Researcher: The target is a bacterial lipoyl-binding domain-containing protein: MSEEIKAHITGVVFQIPTKKGDKVGAGDPVIVLESMKMEIPVEAPRAGVVREIRVQEGQTVQEGDTVAVLD

The starting binder is an antibody Fv: VH: EVQLVQSGAEVKKPGESLKISCKGSGYSLNDKWVGWVRQMPGKGLEWMGYIYISLNYARYSEKFKVQVTISADKSISTAYLQWSSLKASDTAMYYCARMLDVLTSDVKDHVWGQGTLVTVSS VL: DIVMTQTPLSLSVTPGQPASISCRSSQSLYVSDDIYALHWYLQKPGQSPQLLIYEASNRFSGVPDRFSGSGSGTDFTLKISRVEAEDVGVYYCMQGYQLPLTFGQGTKVEIK

Predicted structure:
Amino acid sequence: MSEEIKAHITGVVFQIPTKKGDKVGAGDPVIVLESMKMEIPVEAPRAGVVREIRVQEGQTVQEGDTVAVLD
Amino acid sequence: EVQLVQSGAEVKKPGESLKISCKGSGYSLNDKWVGWVRQMPGKGLEWMGYIYISLNYARYSEKFKVQVTISADKSISTAYLQWSSLKASDTAMYYCARMLDVLTSDVKDHVWGQGTLVTVSS
Amino acid sequence: DIVMTQTPLSLSVTPGQPASISCRSSQSLYVSDDIYALHWYLQKPGQSPQLLIYEASNRFSGVPDRFSGSGSGTDFTLKISRVEAEDVGVYYCMQGYQLPLTFGQGTKVEIK
Repeated sequence: MSEEIKAHITGVVFQIPTKKGDKVGAGDPVIVLESMKMEIPVEAPRAGVVREIRVQEGQTVQEGDTVAVLD
Repeated sequence: EVQLVQSGAEVKKPGESLKISCKGSGYSLNDKWVGWVRQMPGKGLEWMGYIYISLNYARYSEKFKVQVTISADKSISTAYLQWSSLKASDTAMYYCARMLDVLTSDVKDHVWGQGTLVTVSS
Repeated sequence: DIVMTQTPLSLSVTPGQPASISCRSSQSLYVSDDIYALHWYLQKPGQSPQLLIYEASNRFSGVPDRFSGSGSGTDFTLKISRVEAEDVGVYYCMQGYQLPLTFGQGTKVEIK
């Protein structure tokens, strides 16, 4: 039912292209991180609706942190 | 008007390298992914992988991830599919596509390129 | 990986008669609000695939209303109410629920 989307690397939130209520497809970037000067998307693992975004642009996240929740 | 224009047909020999292209026009592809689809002669469609052009970030189907490289040049809205050493079994039609997301927000952006026929024979 | 199974793999249809193609997925394609991540494509001879039906039941722009899609969960159907000569080709269902994206085997539709 709901599913946590976790950062797969440590990085800084560079961009958040989605918001609560957005419909996303499998593989769509939900959050974009910056790590070692690379822009790396944290992707939706499946199609769904964004229930919650738990981070802000500029925030540092660690690998394993939940950054968003899908319904 | 959105179009994906692919590079022309290729006739190659086993062991040669090849890079084919897929260029977007009519709008920016920077915030969209572009998929690559293989169709072997007389066979169905197989998703190979995709790339987000703006991020130069590619993901691969497990079957294809060691066989090809997917890359992009965002300055010209172009995605690439590349082999370092072709095999006869790479003979196929290759399509790029903005395949439909599961949600309706991008339906009008749906488009397939015209295909690039790659023939690999001795 | 989600396996998509189409039946039949081949249809030979008298012009003006209906056709029906079934697509079954190995797991539910439900997203939300009666939206299913199941799409139908037609590849006419010598052409690129073209979108017909998206999200199980919505016709893409320019697709004639003789094409309709239905279904839910794991079972989906594409119907052509009256087959015309221009409808020949191979029909594919595709799931967009999760990566890797996967297609059914294709259903070749011919006029007999």

Where do they meet?

Modeller: Mainly along target residues Lys23 to Pro29 and Glu39 to Val49, a mix of loops and strands. HC and LC mark the binder's heavy and light chains, each numbered sequentially, and unmarked residues are the target's. All structures and outcomes here are computed predictions, plausible but untested.

Researcher: HC Tyr50 hydrogen-bonds to Glu43 and the Gly27 backbone, and LC Val31 rests on Ala47 and Gly48. Is HC Y50N + LC V31I predicted to bind less well than the start?

Modeller: Yes, far less well. No reliable pose emerges. Asparagine may be too short for tyrosine's bonds, but either substitution could be responsible.

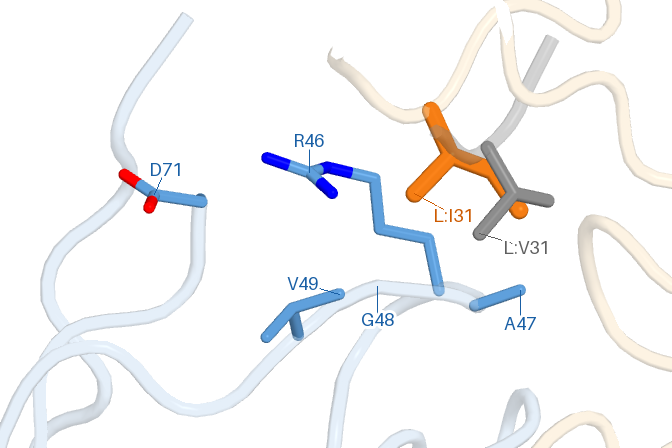
LC V31I near Arg46 to Val49, with the old side chain gray, the new one orange and target residues blue. Only one of the repeated predictions is pictured each time, with dashes for its possible hydrogen bonds; the text counts only contacts that most of the models share.

Researcher: HC Asp101 sits close to Asp28. Would HC D101N tighten or loosen the modelled grip?

Modeller: Tighten it, making this the best design so far. HC Asn101 only brushes Gly25 and Asp28, so the gain probably comes from removing repulsion between two negative charges while keeping a similar shape.

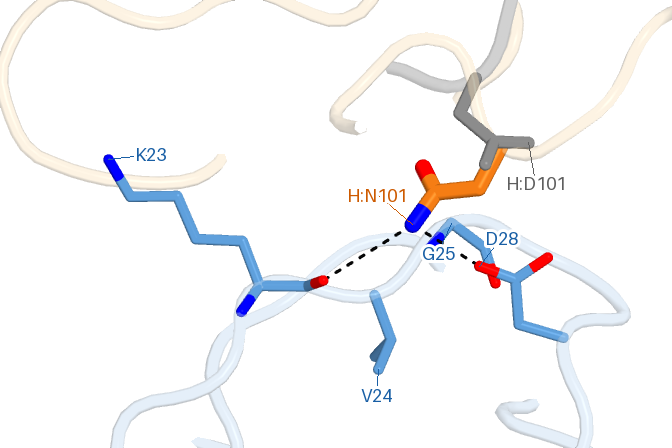
HC D101N beside Lys23, Val24, Gly25 and Asp28.

Researcher: In that design HC Trp33 grazes Asp28. With HC W33L, would predicted binding get stronger?

Modeller: No, it would stay about the same, so tryptophan stays. Leucine lightly touches Ala26, Gly27 and Asp28, and the large ring appears dispensable.

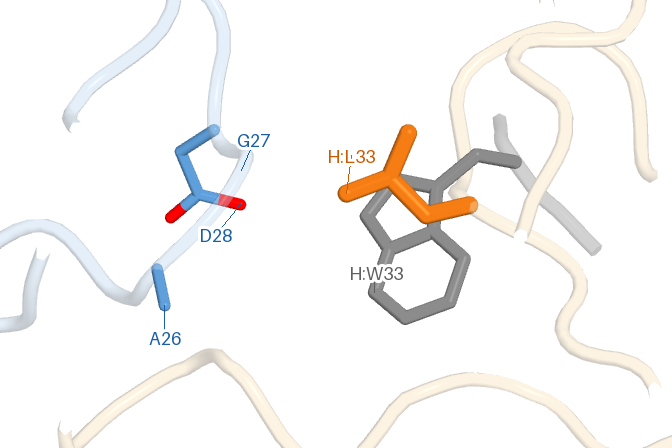
HC W33L beside Ala26, Gly27 and Asp28.

Researcher: HC Tyr50 still bonds to Gly27 and Glu43. Is HC Y50L a predicted improvement on the best design so far?

Modeller: No, a large step backward. Leucine finds no stable contact, and HC Leu55 loses Val32. The position seems to need tyrosine's reach and hydrogen-bonding hydroxyl.

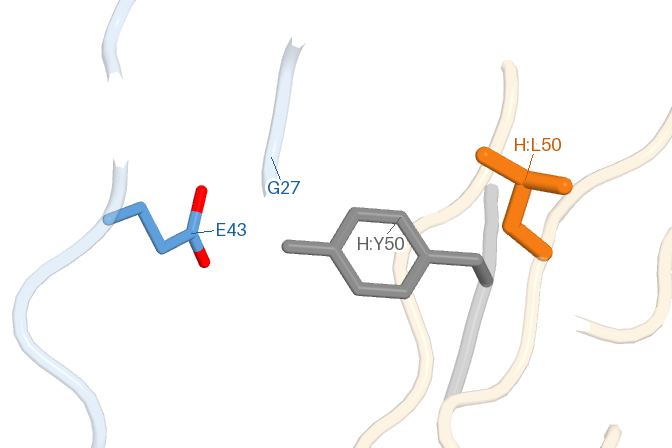
HC Y50L with Gly27 and Glu43.

Researcher: HC Asn101 brushes Gly25 and Asp28. Is the HC N101R variant expected to bind less well?

Modeller: Yes, less well. Arginine forms a salt bridge with Asp28, but HC Leu55 loses Val32. Fitting in the longer side chain may cost more than the charge pair returns.

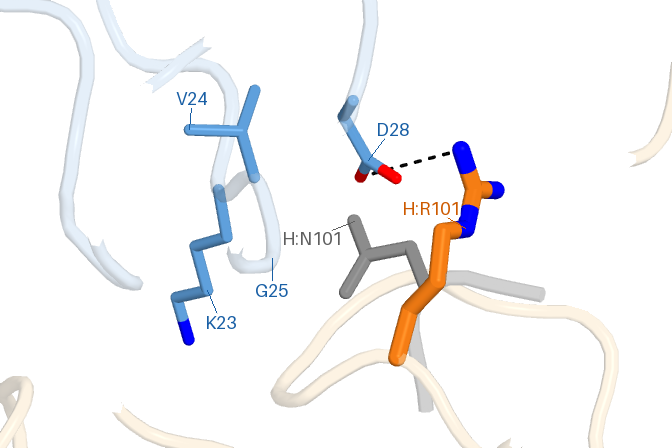
HC N101R near Lys23, Val24, Gly25 and Asp28.

Researcher: HC Tyr52 lies against Pro29. Would replacing it too, in HC Y52H + HC N101R, tighten or loosen the predicted grip?

Modeller: Loosen it greatly. The salt bridge and the loss at Val32 recur, and histidine fails to hold Pro29. The drop exceeds that for arginine alone, suggesting that tyrosine's ring against proline matters.

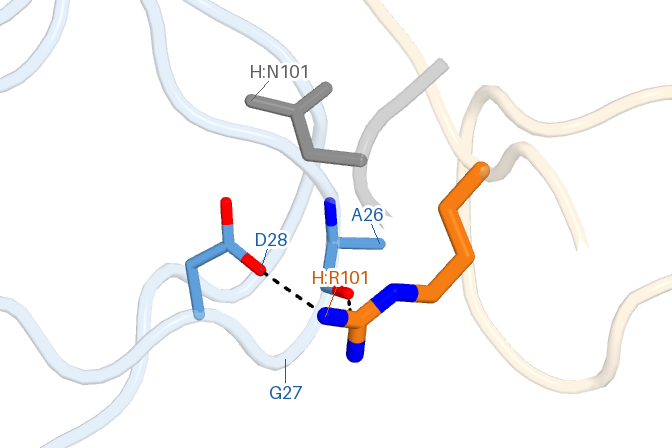
HC N101R near Ala26, Gly27 and Asp28, with the old binder laid onto the new pose.

Researcher: HC Trp33 grazes Asp28, HC Tyr57 covers Pro41, HC Arg59 pairs with Glu43, and LC Val31 meets Ala47 and Gly48. Would HC W33Y + HC Y57M + HC R59S + LC V31H strengthen computed binding?

Modeller: No, it would weaken sharply. There is no dependable pose to inspect. Serine cannot keep the salt bridge to Glu43, though that is only one possible cause.

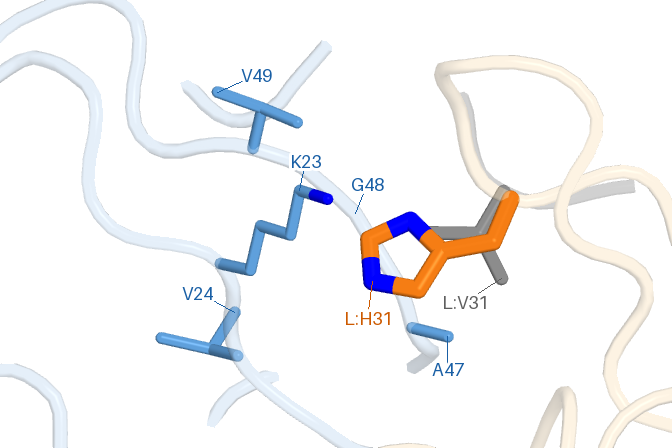
LC V31H among Lys23, Val24 and Ala47 to Val49.

Researcher: HC W33Y + HC Y57I + HC N101S + LC V31I spares that salt bridge but changes residues facing Asp28, Pro41, Gly25 and Ala47. Is it a predicted improvement?

Modeller: No, a big setback, and its placement is uncertain. Losing the aromatic ring over Pro41 may contribute, but the effects cannot be separated.

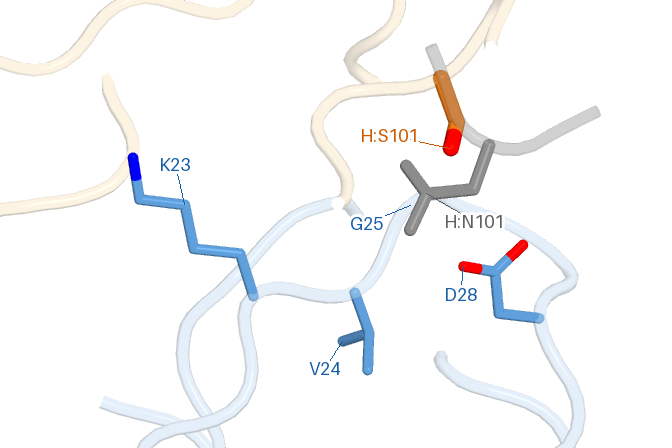
HC N101S near Lys23, Val24, Gly25 and Asp28.

Researcher: LC Ser32 skims Lys23 and Val49, while LC Tyr97 lies along Arg46 and bonds backbone to backbone with Ala47. HC Y50R + HC Y57L + LC S32D + LC Y97W replaces both, plus the tyrosines at Glu43 and Pro41. Is it modelled to bind less well?

Modeller: Yes, much less well, with no trustworthy pose. Replacing three interface tyrosines together plausibly disrupts too much of the fit.

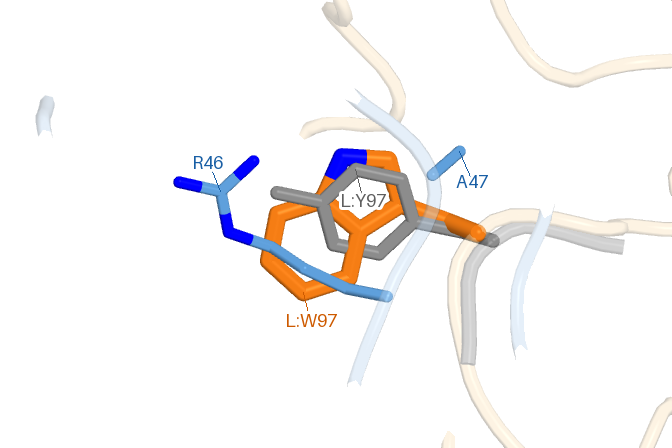
LC Y97W beside Arg46 and Ala47.

Researcher: LC Asp33, like LC Ser32, skims Lys23. Would LC S32D + LC D33N tighten or loosen the computed grip?

Modeller: Neither, likely, so it is not kept. LC Asp32 settles against Val49, but LC Asn33 has no lasting contact, LC Ile35 loses Lys23, and HC Leu55 loses Val32 and Glu39. Moving the negative charge one position seems to offer no net benefit.

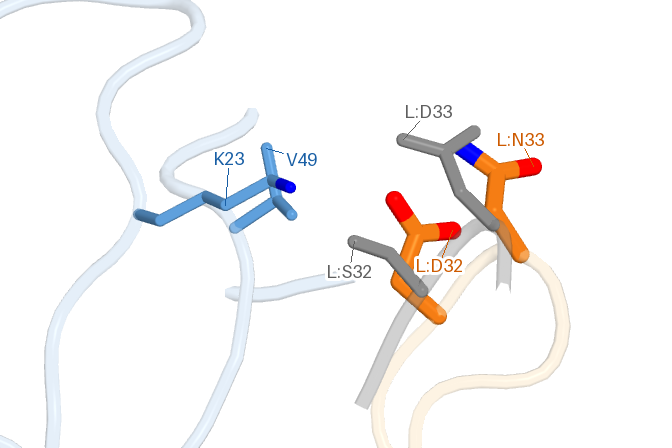
LC S32D + LC D33N with Lys23 and Val49.

Researcher: LC Ala37 has no stable target contact, whereas HC Tyr50 links Gly27 and Glu43. With HC Y50S + LC A37Y, would predicted binding get stronger?

Modeller: No, much weaker. LC Tyr37 reaches Ala47, but HC Ser50 holds nothing and the pose shifts. HC Trp33 and HC Leu55 move onto Pro29, while HC Leu55 leaves Glu39 and Pro41 and LC Ile35 leaves Lys23. The new packing apparently cannot replace what is lost.

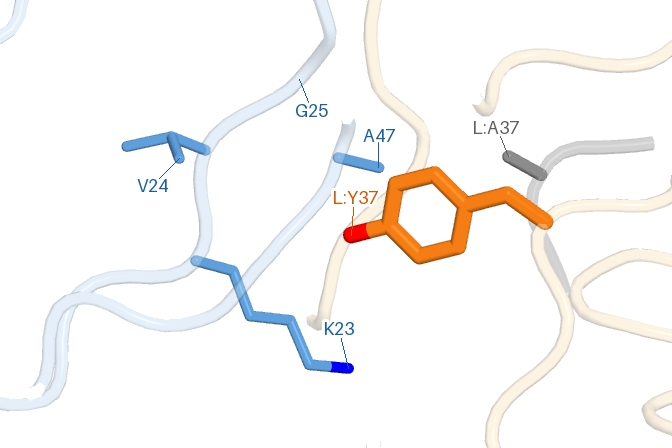
LC A37Y near Lys23, Val24, Gly25 and Ala47.

Researcher: HC Y50F + HC N101G removes the hydroxyl that bonds to Gly27 and Glu43, and the side chain beside Gly25 and Asp28. Is it expected to be an improvement?

Modeller: No, a major step backward. Phenylalanine rests on Gly27 without either hydrogen bond, and glycine makes no steady contact. This fits a need for the hydroxyl, although glycine may also make its loop too flexible.

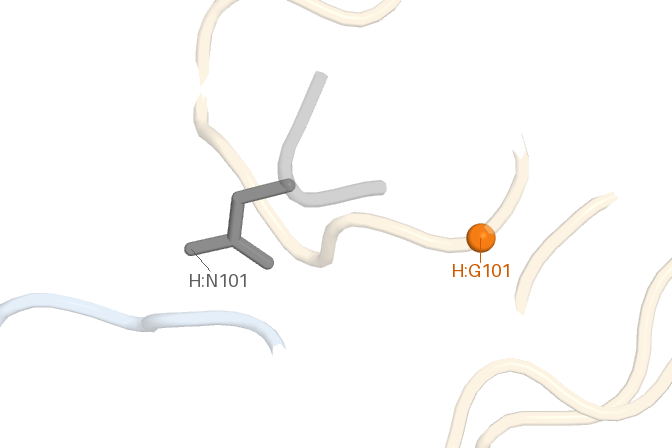
HC N101G, with the old binder laid onto the new pose and no target residue close enough to draw.

Researcher: LC Ile35 leans on Lys23, and HC Asn101 brushes Gly25 and Asp28. Is HC N101L + LC I35M predicted to bind less well?

Modeller: Yes, far less well. Yet methionine keeps Lys23, leucine meets Gly25 and Ala26, and packing grows elsewhere, so the contacts don't explain it. A nonpolar side chain near charged Asp28 is one possible cost.

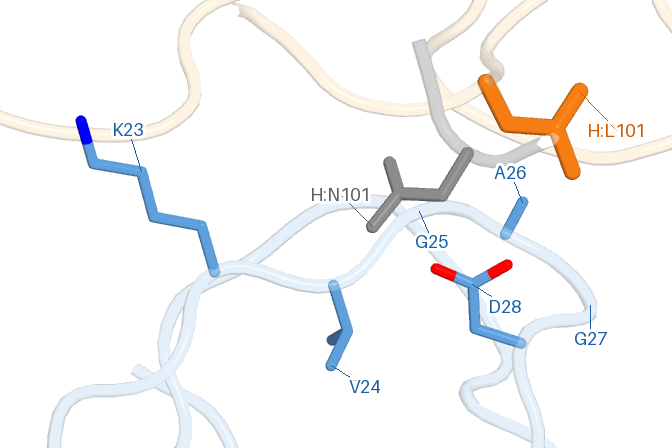
HC N101L along the target stretch from Lys23 to Asp28.

Researcher: LC S32V + LC I35W also replaces the isoleucine on Lys23, along with the serine skimming Lys23 and Val49. Would it tighten or loosen the modelled grip?

Modeller: Tighten it, and both substitutions join HC D101N in the best design so far. Tryptophan spans Lys23, Ala47 and Gly48, while valine just reaches Val49. The broad ring probably helps by covering both stretches of the site, though its share is not isolated.

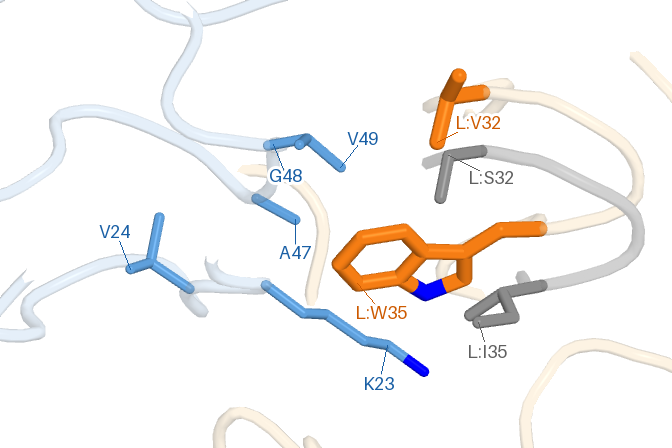
LC S32V + LC I35W with Lys23, Val24 and Ala47 to Val49.

Researcher: LC Tyr97 still lies along Arg46 and bonds to the Ala47 backbone. With LC Y97N, would computed binding get stronger?

Modeller: No, it would weaken greatly. The backbone bond survives, but the packing against Arg46 goes. Although LC Glu55 gains Lys23, HC Asn101 loses a bond to Asp28 and HC Leu103 loses Val24. The ring against arginine likely steadies the wider interface.

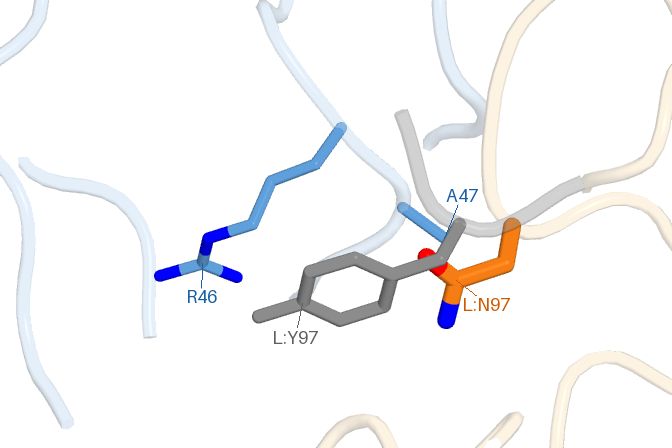
LC Y97N beside Arg46 and Ala47.

Researcher: In the best design so far, HC Asn101 rests on Gly25 and hydrogen-bonds to Asp28 and the Ala26 backbone, and HC Leu103 covers Lys23 and Val24. Is HC N101K + HC L103E a predicted improvement?

Modeller: No, a step backward. Lysine forms a salt bridge with Asp28 but gives up Gly25 and Ala26, and glutamate keeps only Lys23. As with arginine, opposite charge seems a poor trade for asparagine's fit, though either substitution may contribute.

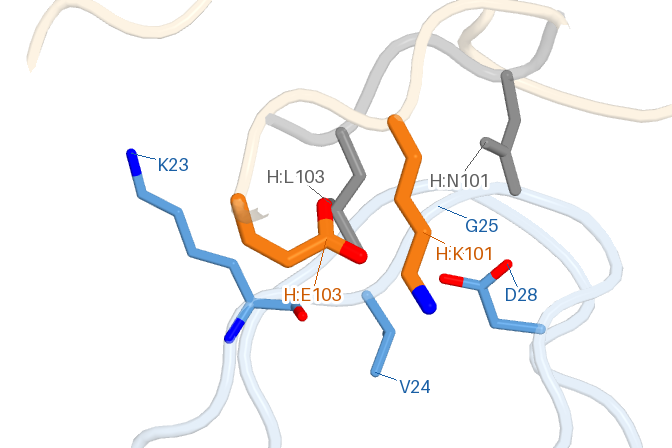
HC N101K + HC L103E near Lys23 to Gly25 and Asp28, with the old binder laid onto the new pose.

Researcher: HC Tyr50 bonds to Glu43, HC Tyr57 covers Ile40 and Pro41, LC Val31 meets Ala47 and Gly48, and LC Tyr97 holds Arg46 and Ala47. Is HC Y50F + HC Y57M + LC V31Y + LC Y97A expected to bind less well?

Modeller: Yes, much less well, and no convincing pose forms. Losing the hydroxyl at Glu43 and the ring at Arg46 would fit the earlier setbacks, but neither can be singled out.

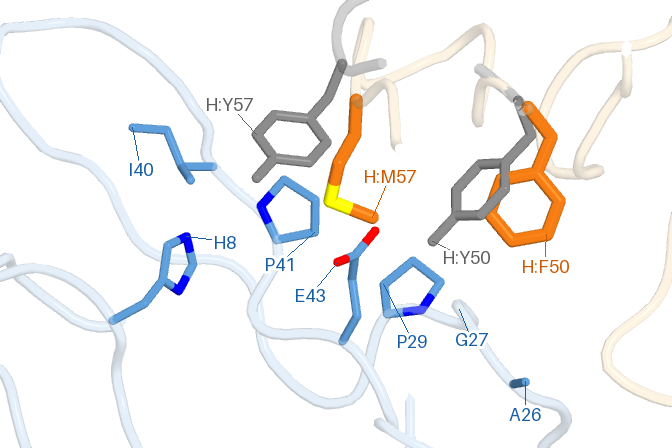
HC Y50F + HC Y57M near Gly27, Pro29, Ile40, Pro41 and Glu43, with the variant laid onto the earlier design's pose.

Researcher: HC Trp33 now rests on Gly27 and bonds to Asp28. HC Met99 and HC Thr104 have no stable target contact, and LC Gly96 grazes Ala26 and Ala47. Would HC W33L + HC M99N + HC T104D + LC G96A tighten or loosen the predicted grip?

Modeller: Tighten it, and all four are kept. HC Leu33 retains Gly27, LC Ala96 grazes Ala47, and the other two still hold nothing. HC Val102 gains Lys23, Val24 and Gly25 as HC Leu103 releases Val24. Since HC W33L alone is about neutral in the earlier design, the combination may work indirectly, by repositioning the third HC binding loop.

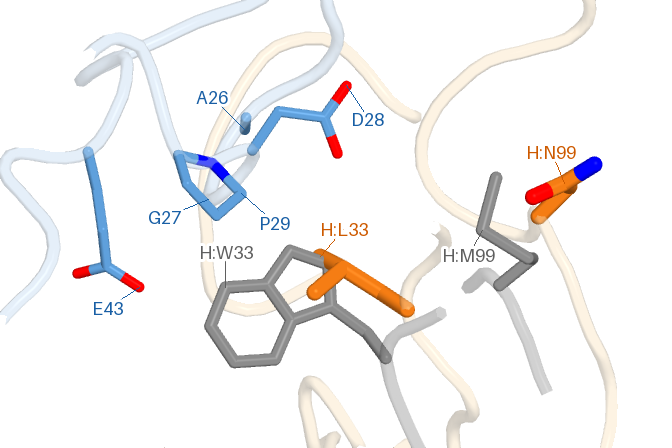
HC W33L + HC M99N near Ala26 to Pro29 and Glu43.

Researcher: Which design is best overall?

Modeller: The one carrying HC W33L + HC M99N + HC D101N + HC T104D + LC S32V + LC I35W + LC G96A. Its interface is confidently modelled, and it is predicted to bind far better than the start: VH: EVQLVQSGAEVKKPGESLKISCKGSGYSLNDKLVGWVRQMPGKGLEWMGYIYISLNYARYSEKFKVQVTISADKSISTAYLQWSSLKASDTAMYYCARNLNVLDSDVKDHVWGQGTLVTVSS VL: DIVMTQTPLSLSVTPGQPASISCRSSQSLYVVDDWYALHWYLQKPGQSPQLLIYEASNRFSGVPDRFSGSGSGTDFTLKISRVEAEDVGVYYCMQAYQLPLTFGQGTKVEIK

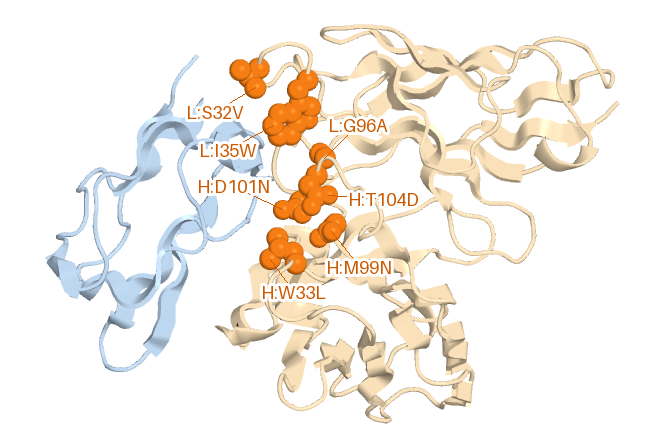
The whole final complex, with the target pale blue, the binder pale orange and side chains that differ from the start as orange spheres.

Researcher: What does this target want from a binder?

Modeller: The predictions favor a frame of tyrosines: HC Tyr50 with its hydroxyl on Glu43, LC Tyr97 along Arg46, and HC Tyr52 against Pro29. HC Tyr57 on Pro41, HC Arg59 paired with Glu43 and LC Val31 on Ala47 also look worth keeping, though they change only alongside other positions.

Beside Asp28 they favor compact, neutral HC Asn101, which can hydrogen-bond to both side chain and backbone in that loop. Around Lys23 they favor broad nonpolar cover from LC Trp35 and HC Val102, with LC Glu55 supplying the opposite charge. They argue against trimming the tyrosines, putting either charge at HC position 101, or assuming that an added contact means a better fit.